# Mutating a nanobody against a RelE/ParE family toxin

The target is a type II toxin-antitoxin system RelE/ParE family toxin from Maricaulis: MGRDWRLTPLAEQSLREIARWTIETFGQNQAAAYMNDLIARCSELANGQAFEQNCSQLVDSAMPEDMCFSRCGQHFIVFVRDSDFVTIIEILHARSNLPARLSNLGEK

The starting nanobody, numbered sequentially along its chain: QVQLVESGGALVQPGGSLRLSCAASGFTVRKASTRWYRQAPGKEREWVAGMFPFVDVTSYEDSVKGRFTISRDDARNTVYLQMNSLKPEDTAVYYCNVLSGSEYWGQGTQVTVSS

This is the structural model for those sequences.
Amino acid sequence: MGRDWRLTPLAEQSLREIARWTIETFGQNQAAAYMNDLIARCSELANGQAFEQNCSQLVDSAMPEDMCFSRCGQHFIVFVRDSDFVTIIEILHARSNLPARLSNLGEK
Amino acid sequence: QVQLVESGGALVQPGGSLRLSCAASGFTVRKASTRWYRQAPGKEREWVAGMFPFVDVTSYEDSVKGRFTISRDDARNTVYLQMNSLKPEDTAVYYCNVLSGSEYWGQGTQVTVSS
Repeated sequence: MGRDWRLTPLAEQSLREIARWTIETFGQNQAAAYMNDLIARCSELANGQAFEQNCSQLVDSAMPEDMCFSRCGQHFIVFVRDSDFVTIIEILHARSNLPARLSNLGEK
Repeated sequence: QVQLVESGGALVQPGGSLRLSCAASGFTVRKASTRWYRQAPGKEREWVAGMFPFVDVTSYEDSVKGRFTISRDDARNTVYLQMNSLKPEDTAVYYCNVLSGSEYWGQGTQVTVSS
């Protein structure tokens, strides 16, 4: 059975920044399509229908056991799953230092 | 089934204002990229304004910037286009467009700006 999903304030801010950058760089049509892809991936993750990996596979430091990520386009969607929700923790650019960024998220 | 129903098109004088509505059913507008397009007689359909899912980011075609405002009402599942300082060159059929997995169009509403 599919779960609902939600964004943290951090993830929402990242989504806002992605929207602004993509419209400025690629124009409205490509930006709209890319944003649609990110939202669709969130729904797929909530329904258990998208490829995902456990963050502990990339980071040696202690990580929340249930923190995972999934690549969509040029970004990684970082999330946790509980019985009621998938919570999108952050959306990180694929060219970022992913292990360092994940380690910082895990400290919380 | 996804449906988009535009309304609010009318005949107005130059300098006037109109508010177009796009009532949506079959999906949640907050979760979609929502856009307005327009098509004047003998011209290609052109993008006018857009709004992204969840966030307060909007964008506008240069000729309407500062005069038109796109917005949405999540409780009514409706997208709006507030059009101020209307000019004869704004005369067109206005179309609501949604990208939510697939792309969906309304049937359009006629805006005519003439003295």

All structures and outcomes here are computed predictions, with none measured in the laboratory.

## Trial 1: S59F

What happens when the binder's small, polar S59 in CDR2 becomes phenylalanine?

Result: S59F is predicted to bind worse, so the starting design remains the incumbent. Serine rests against the target's I23, and the ring reaches both I23 and Q28. The target's N36 trades a hydrogen bond with the binder's G101 backbone for one with the L99 backbone, while binder R35 bonds to target N29. These rearrangements may mean that the ring fits only by disturbing the interface.

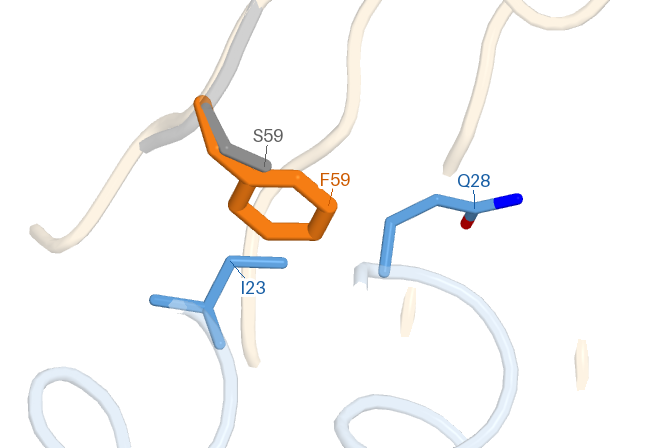
S59F beside the target's I23 and Q28, with the old side chain gray, the new one orange and target residues blue. Each close-up shows one of several predicted models, with close polar atoms joined by dashes; the text counts only contacts that most of the models share.

## Trial 2: F54Y

How does adding a hydroxyl to the binder's F54, in CDR2, affect the design?

Result: The mutation is predicted to be neutral and is not kept. Phenylalanine sits in a hydrophobic patch formed by the target's W5, L7, L15 and I39. Tyrosine loses L15 but holds the rest, which apparently suffices.

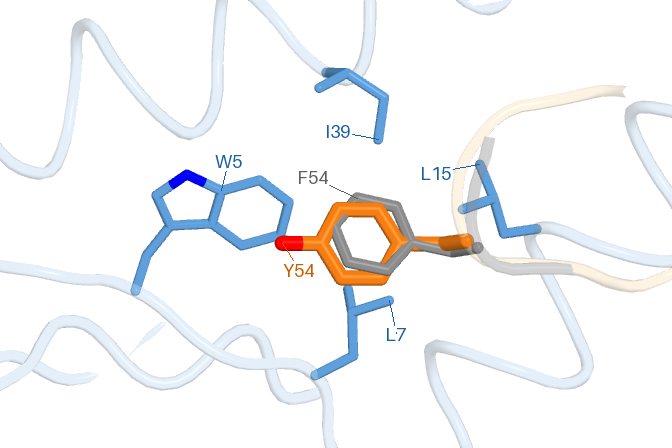
F54Y among the target's W5, L7, L15 and I39.

## Trial 3: S33F

What does phenylalanine do in place of the binder's S33, in CDR1?

Result: S33F is predicted to improve binding and becomes the incumbent. Serine touches only the target's A32, whereas the ring also reaches M35, plausibly covering nonpolar helix surface that a short side chain cannot. Binder F52 gives up its own contact with A32, and binder K31 gains a hydrogen bond to the backbone of target W5.

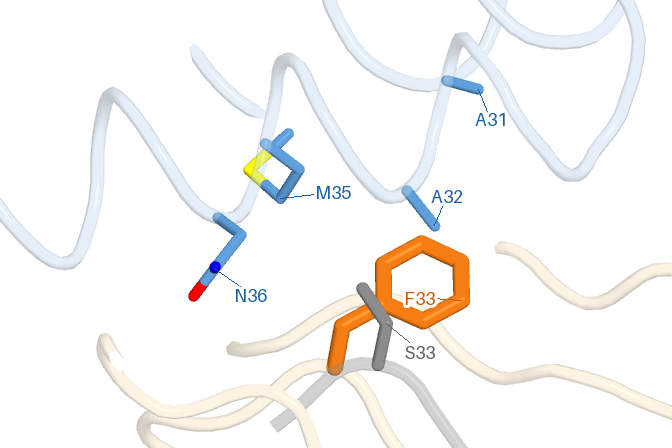
S33F with the target's A31, A32, M35 and N36.

## Trial 4: V55Q

With F33 in place, what follows from changing the binder's V55 in CDR2 to glutamine?

Result: This is a far poorer predicted binder, and V55 stays. Valine lies against the target's L15 and R16, but glutamine keeps only R16. Nearby, binder P53 loses target M35 and binder V57 loses target A19. A longer, polar side chain seems ill suited to this hydrophobic stretch, even though binder F54 picks up target E12 and binder S59 bonds to target Q28.

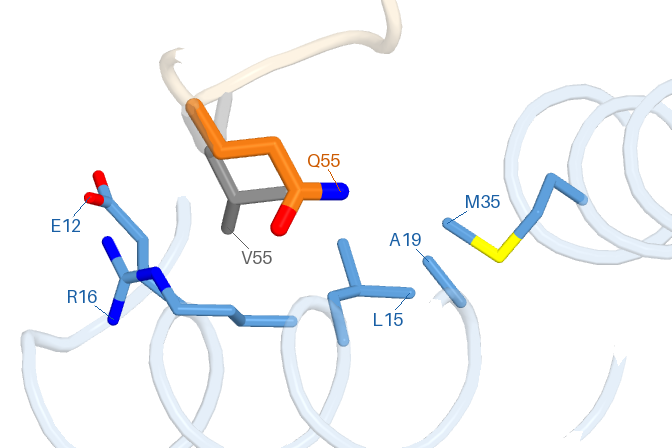
V55Q with the target's E12, L15, R16, A19 and M35.

## Trial 5: F54L

How does aliphatic leucine compare with the binder's aromatic F54?

Result: Predicted binding is about the same, and the incumbent keeps F54. Leucine preserves contact with the target's W5, L7 and L15 but not I39. Binder R30 loses its salt bridge to target E12, while binder R35 gains a hydrogen bond to target Q28. Together with F54Y, this suggests that a sizeable hydrophobic group against W5 and L7 matters more than its exact shape.

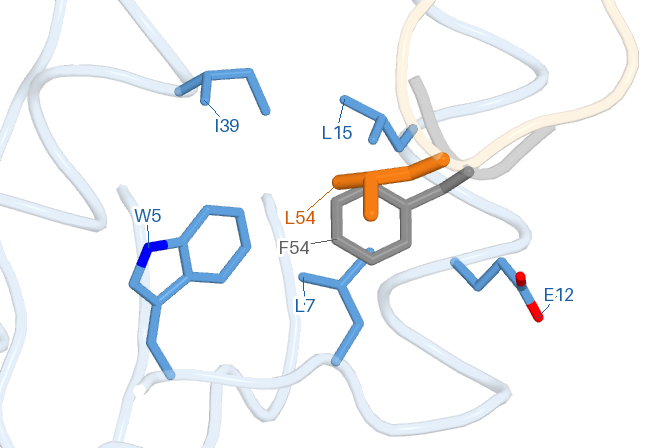
F54L with the target's W5, L7, E12, L15 and I39.

## Trial 6: L99S

What is the effect of serine in place of the binder's L99, in CDR3?

Result: L99S is expected to reduce affinity sharply and is dropped. Leucine fits against the target's A32 and N36, while serine only grazes N36. Farther away, binder K31 loses its packing and hydrogen bond with target W5, and binder W47 loses its hydrogen bond to target Q28. Leucine's bulk may therefore help seat the whole binder.

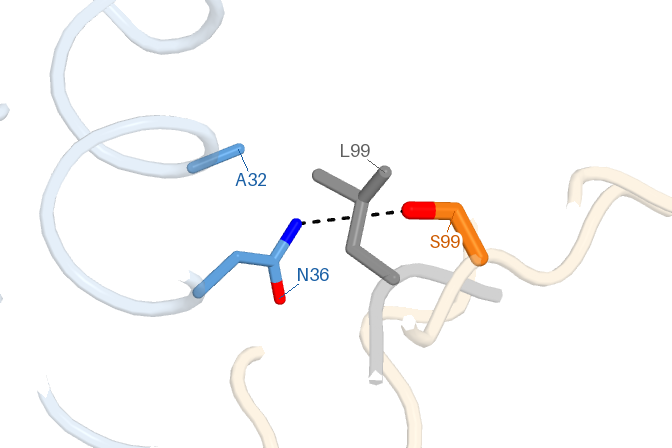
L99S beside the target's A32 and N36.

## Trial 7: V57I

How does the design respond when the binder's V57, in CDR2, grows into isoleucine?

Result: It is predicted to bind far worse, so valine is retained. Valine nestles against the target's A19 and R20, but isoleucine contacts I23 instead. The binder's framework residue W47 loses target Q28, binder F52 loses target A19, and binder R30 comes close to the like-charged target R16. The space at A19 appears too tight for even one more carbon.

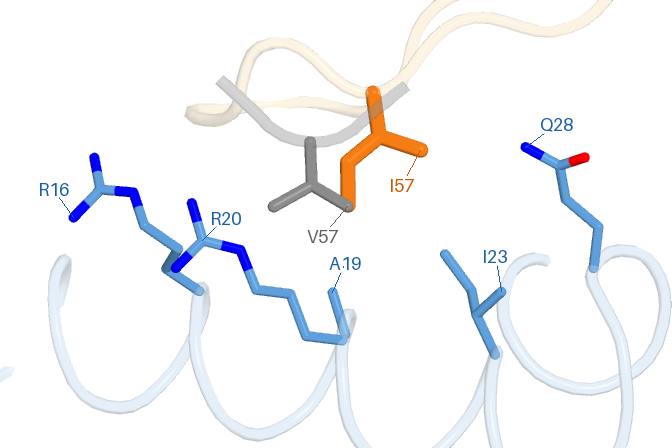
V57I with the target's R16, A19, R20, I23 and Q28.

## Trial 8: L99G

What if the binder's L99 becomes glycine, which has no side chain?

Result: The mutation is predicted to be strongly deleterious, leaving the incumbent unchanged. Contact with the target's A32 disappears and N36 is only brushed. As with serine, binder K31 lets go of target W5 and binder W47 no longer bonds to target Q28. The resemblance points to missing leucine bulk, more than serine's polarity, as the cause.

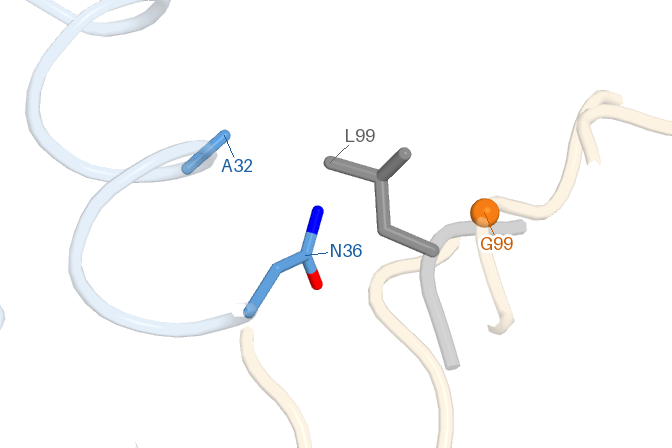
L99G beside the target's A32 and N36.

## Trial 9: G101I

What comes of putting isoleucine at the binder's G101, in CDR3?

Result: G101I is predicted to impair binding severely and is set aside. Glycine's backbone forms a hydrogen bond with the target's N36, whereas isoleucine makes no lasting contact with the target. Binder F33 also loses target M35, and binder K31 loses target W5. Glycine may permit a loop shape or close approach that a branched residue cannot.

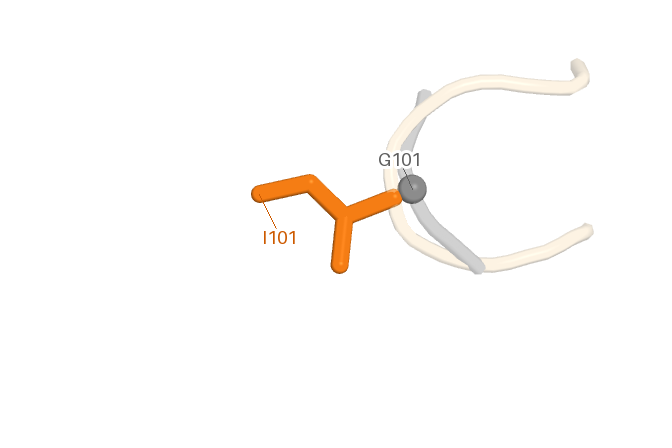
G101I, with the old binder laid onto the new pose and no target residue near enough to draw.

## Trial 10: L99V

How does valine, shorter but still hydrophobic, fare at the binder's L99?

Result: L99V is a much poorer predicted binder, so leucine remains. Valine loses the target's A32 and scarcely reaches N36. The hydrogen bonds from binder K31 to target W5 and from binder W47 to target Q28 vanish again. Hydrophobicity alone seems insufficient without leucine's reach.

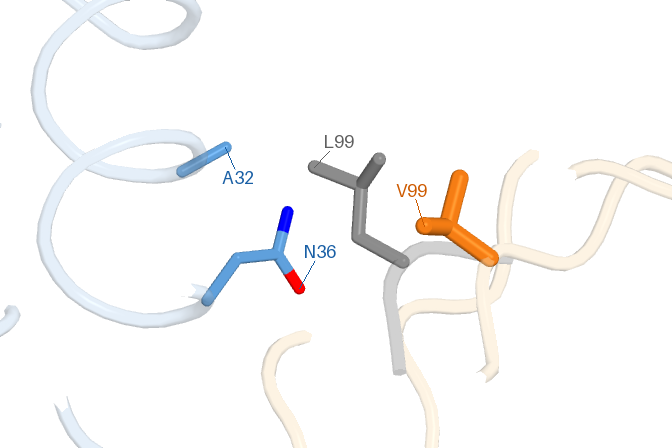
L99V beside the target's A32 and N36.

## Trial 11: G101F

What does an aromatic ring do at the binder's G101?

Result: G101F is expected to reduce affinity greatly and is not carried forward. The backbone hydrogen bond to the target's N36 is gone, and the ring finds no stable partner. As with isoleucine, binder F33 parts from target M35 and binder K31 from target W5. Both large side chains appear to cost a backbone interaction while offering little in return.

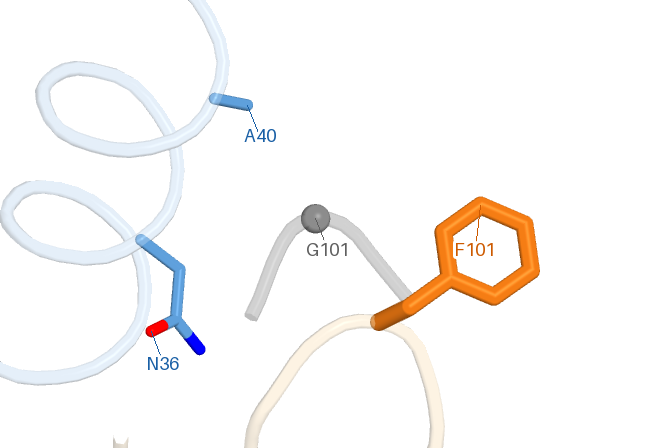
G101F with the target's N36 and A40.

## Trial 12: K31Y

What happens when tyrosine replaces the binder's K31, in CDR1?

Result: The design is predicted to bind much worse, and the incumbent keeps K31. Lysine works along a target strand, forming a salt bridge with D4, packing against W5 and hydrogen bonding to W5's backbone. Tyrosine only skims the target's D4, W5 and I39, and binder F33 loses target M35. An uncharged, rigid ring probably cannot reproduce lysine's combination of positive charge and flexible reach.

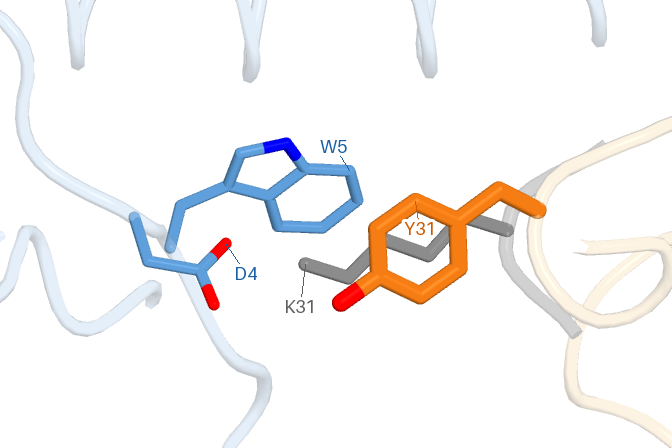
K31Y beside the target's D4 and W5.

## Trial 13: V57E

How does negatively charged glutamate behave at the binder's V57, near the target's R20?

Result: V57E is predicted to be highly deleterious and is discarded. The pose shifts, and glutamate forms no salt bridge with R20. It leaves the target's A19 and R20 for I23 and Q28, hydrogen bonding to the latter. As with isoleucine, binder W47 loses target Q28 and binder R30 approaches target R16. Similar disruption from such different side chains suggests that size is the shared problem.

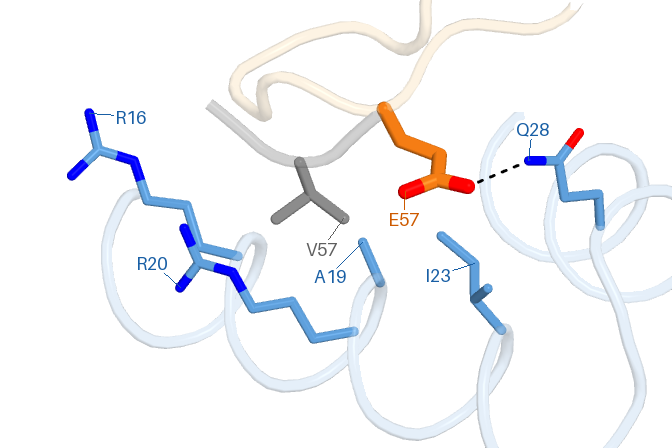
V57E with the target's R16, A19, R20, I23 and Q28.

## Trial 14: L99Y

What changes when the binder's L99 becomes the larger tyrosine?

Result: L99Y is predicted to impair binding markedly, so L99 is kept. Tyrosine still lies against the target's A32 and N36, so its own contacts do not explain the outcome. Elsewhere, binder K31 loses target W5 and binder F33 loses target M35. The ring may nudge the binder out of position, implying that this site needs leucine's shape as well as its reach.

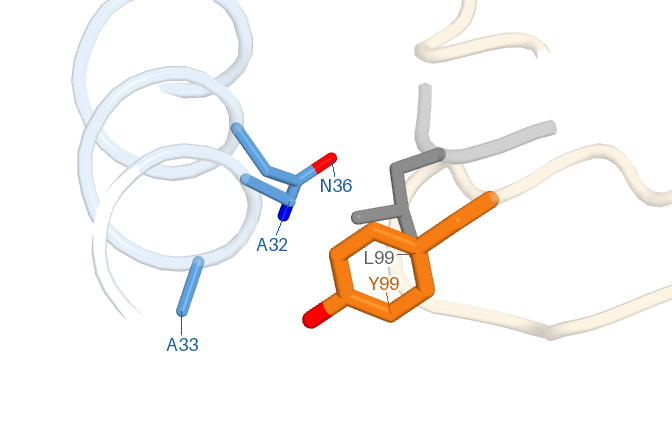
L99Y with the target's A32, A33 and N36.

## Trial 15: F33Y

What does a hydroxyl do on the binder's F33, in CDR1?

Result: F33Y is predicted to be beneficial and becomes the new incumbent. Tyrosine covers the target's A32 and M35 just as phenylalanine does, with no new hydrogen bond evident. The contacts leave the gain unexplained, although both rings support the idea that an aromatic side chain suits this spot.

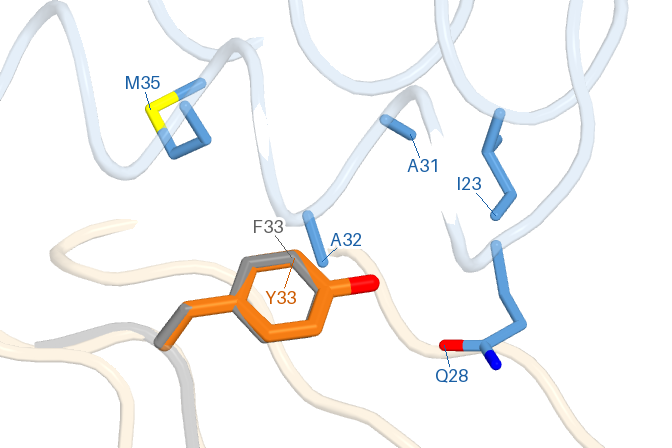
F33Y with the target's I23, Q28, A31, A32 and M35.

## Trial 16: P53A

With Y33 in place, what is the effect of alanine at the binder's P53, in CDR2?

Result: P53A is predicted to bind far worse and is not adopted. Proline presses against the target's M35 and I39, while alanine keeps no consistent contact. Binder Y33 loses target M35 but bonds to target Q28, and binder F54 loses target W5 while picking up M35. Proline probably both supplies nonpolar surface and stiffens the loop that positions F54.

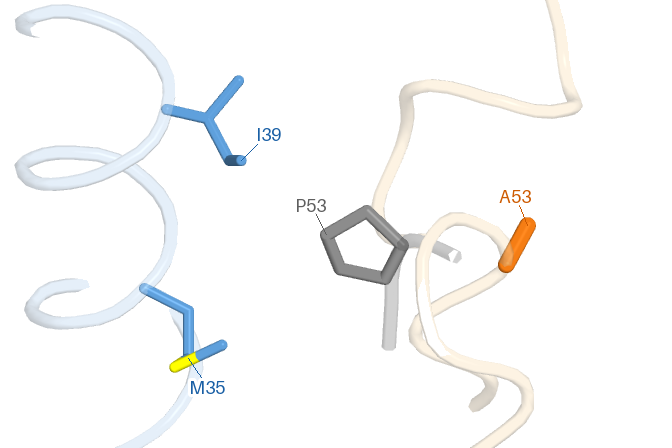
P53A beside the target's M35 and I39.

## The final design

The best design comes from trial 15 and differs from the start only by S33Y, reached through S33F and then F33Y. It is predicted to bind far better than the start, and its interface is modelled with confidence.

Its sequence is: QVQLVESGGALVQPGGSLRLSCAASGFTVRKAYTRWYRQAPGKEREWVAGMFPFVDVTSYEDSVKGRFTISRDDARNTVYLQMNSLKPEDTAVYYCNVLSGSEYWGQGTQVTVSS

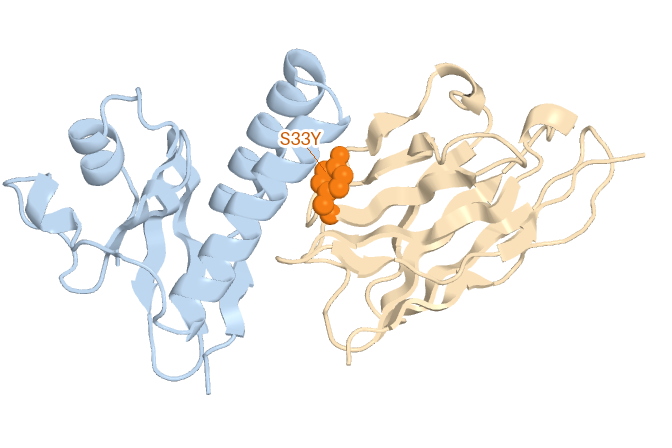
The final complex, with the target pale blue, the binder pale orange and the side chain that differs from the start shown as orange spheres.

## What this target wants from a binder

The predictions favor close nonpolar packing along the target's helices. An aromatic residue at binder position 33, preferably tyrosine, covers the target's A32 and M35. In CDR2, the favored residues are proline at 53 against the target's M35 and I39, valine at 55 against L15, and valine at 57 against A19 and R20. Binder position 54 is more forgiving, accepting phenylalanine, tyrosine or leucine against the target's W5 and L7. In CDR3, leucine at 99 fits the target's A32 and N36, and glycine at 101 preserves the backbone hydrogen bond to N36.

Among the polar contacts, the predictions favor lysine at binder position 31 for the target's D4 and W5. The final model also pairs binder R30 with target E12, binder D56 with target R16, and binder R35 and W47 with target Q28, and it packs binder F52 against the target's A19, I23, A31 and M35. None of these last positions is tested by mutation.

The predictions argue against enlarging binder positions 57, 59 or 101, and against either shrinking L99 or giving it a ring. They also disfavor glutamine at 55, alanine at 53 and tyrosine at 31. A new local contact is a poor guide by itself, since the mutations predicted to impair binding also disturb contacts elsewhere in the interface.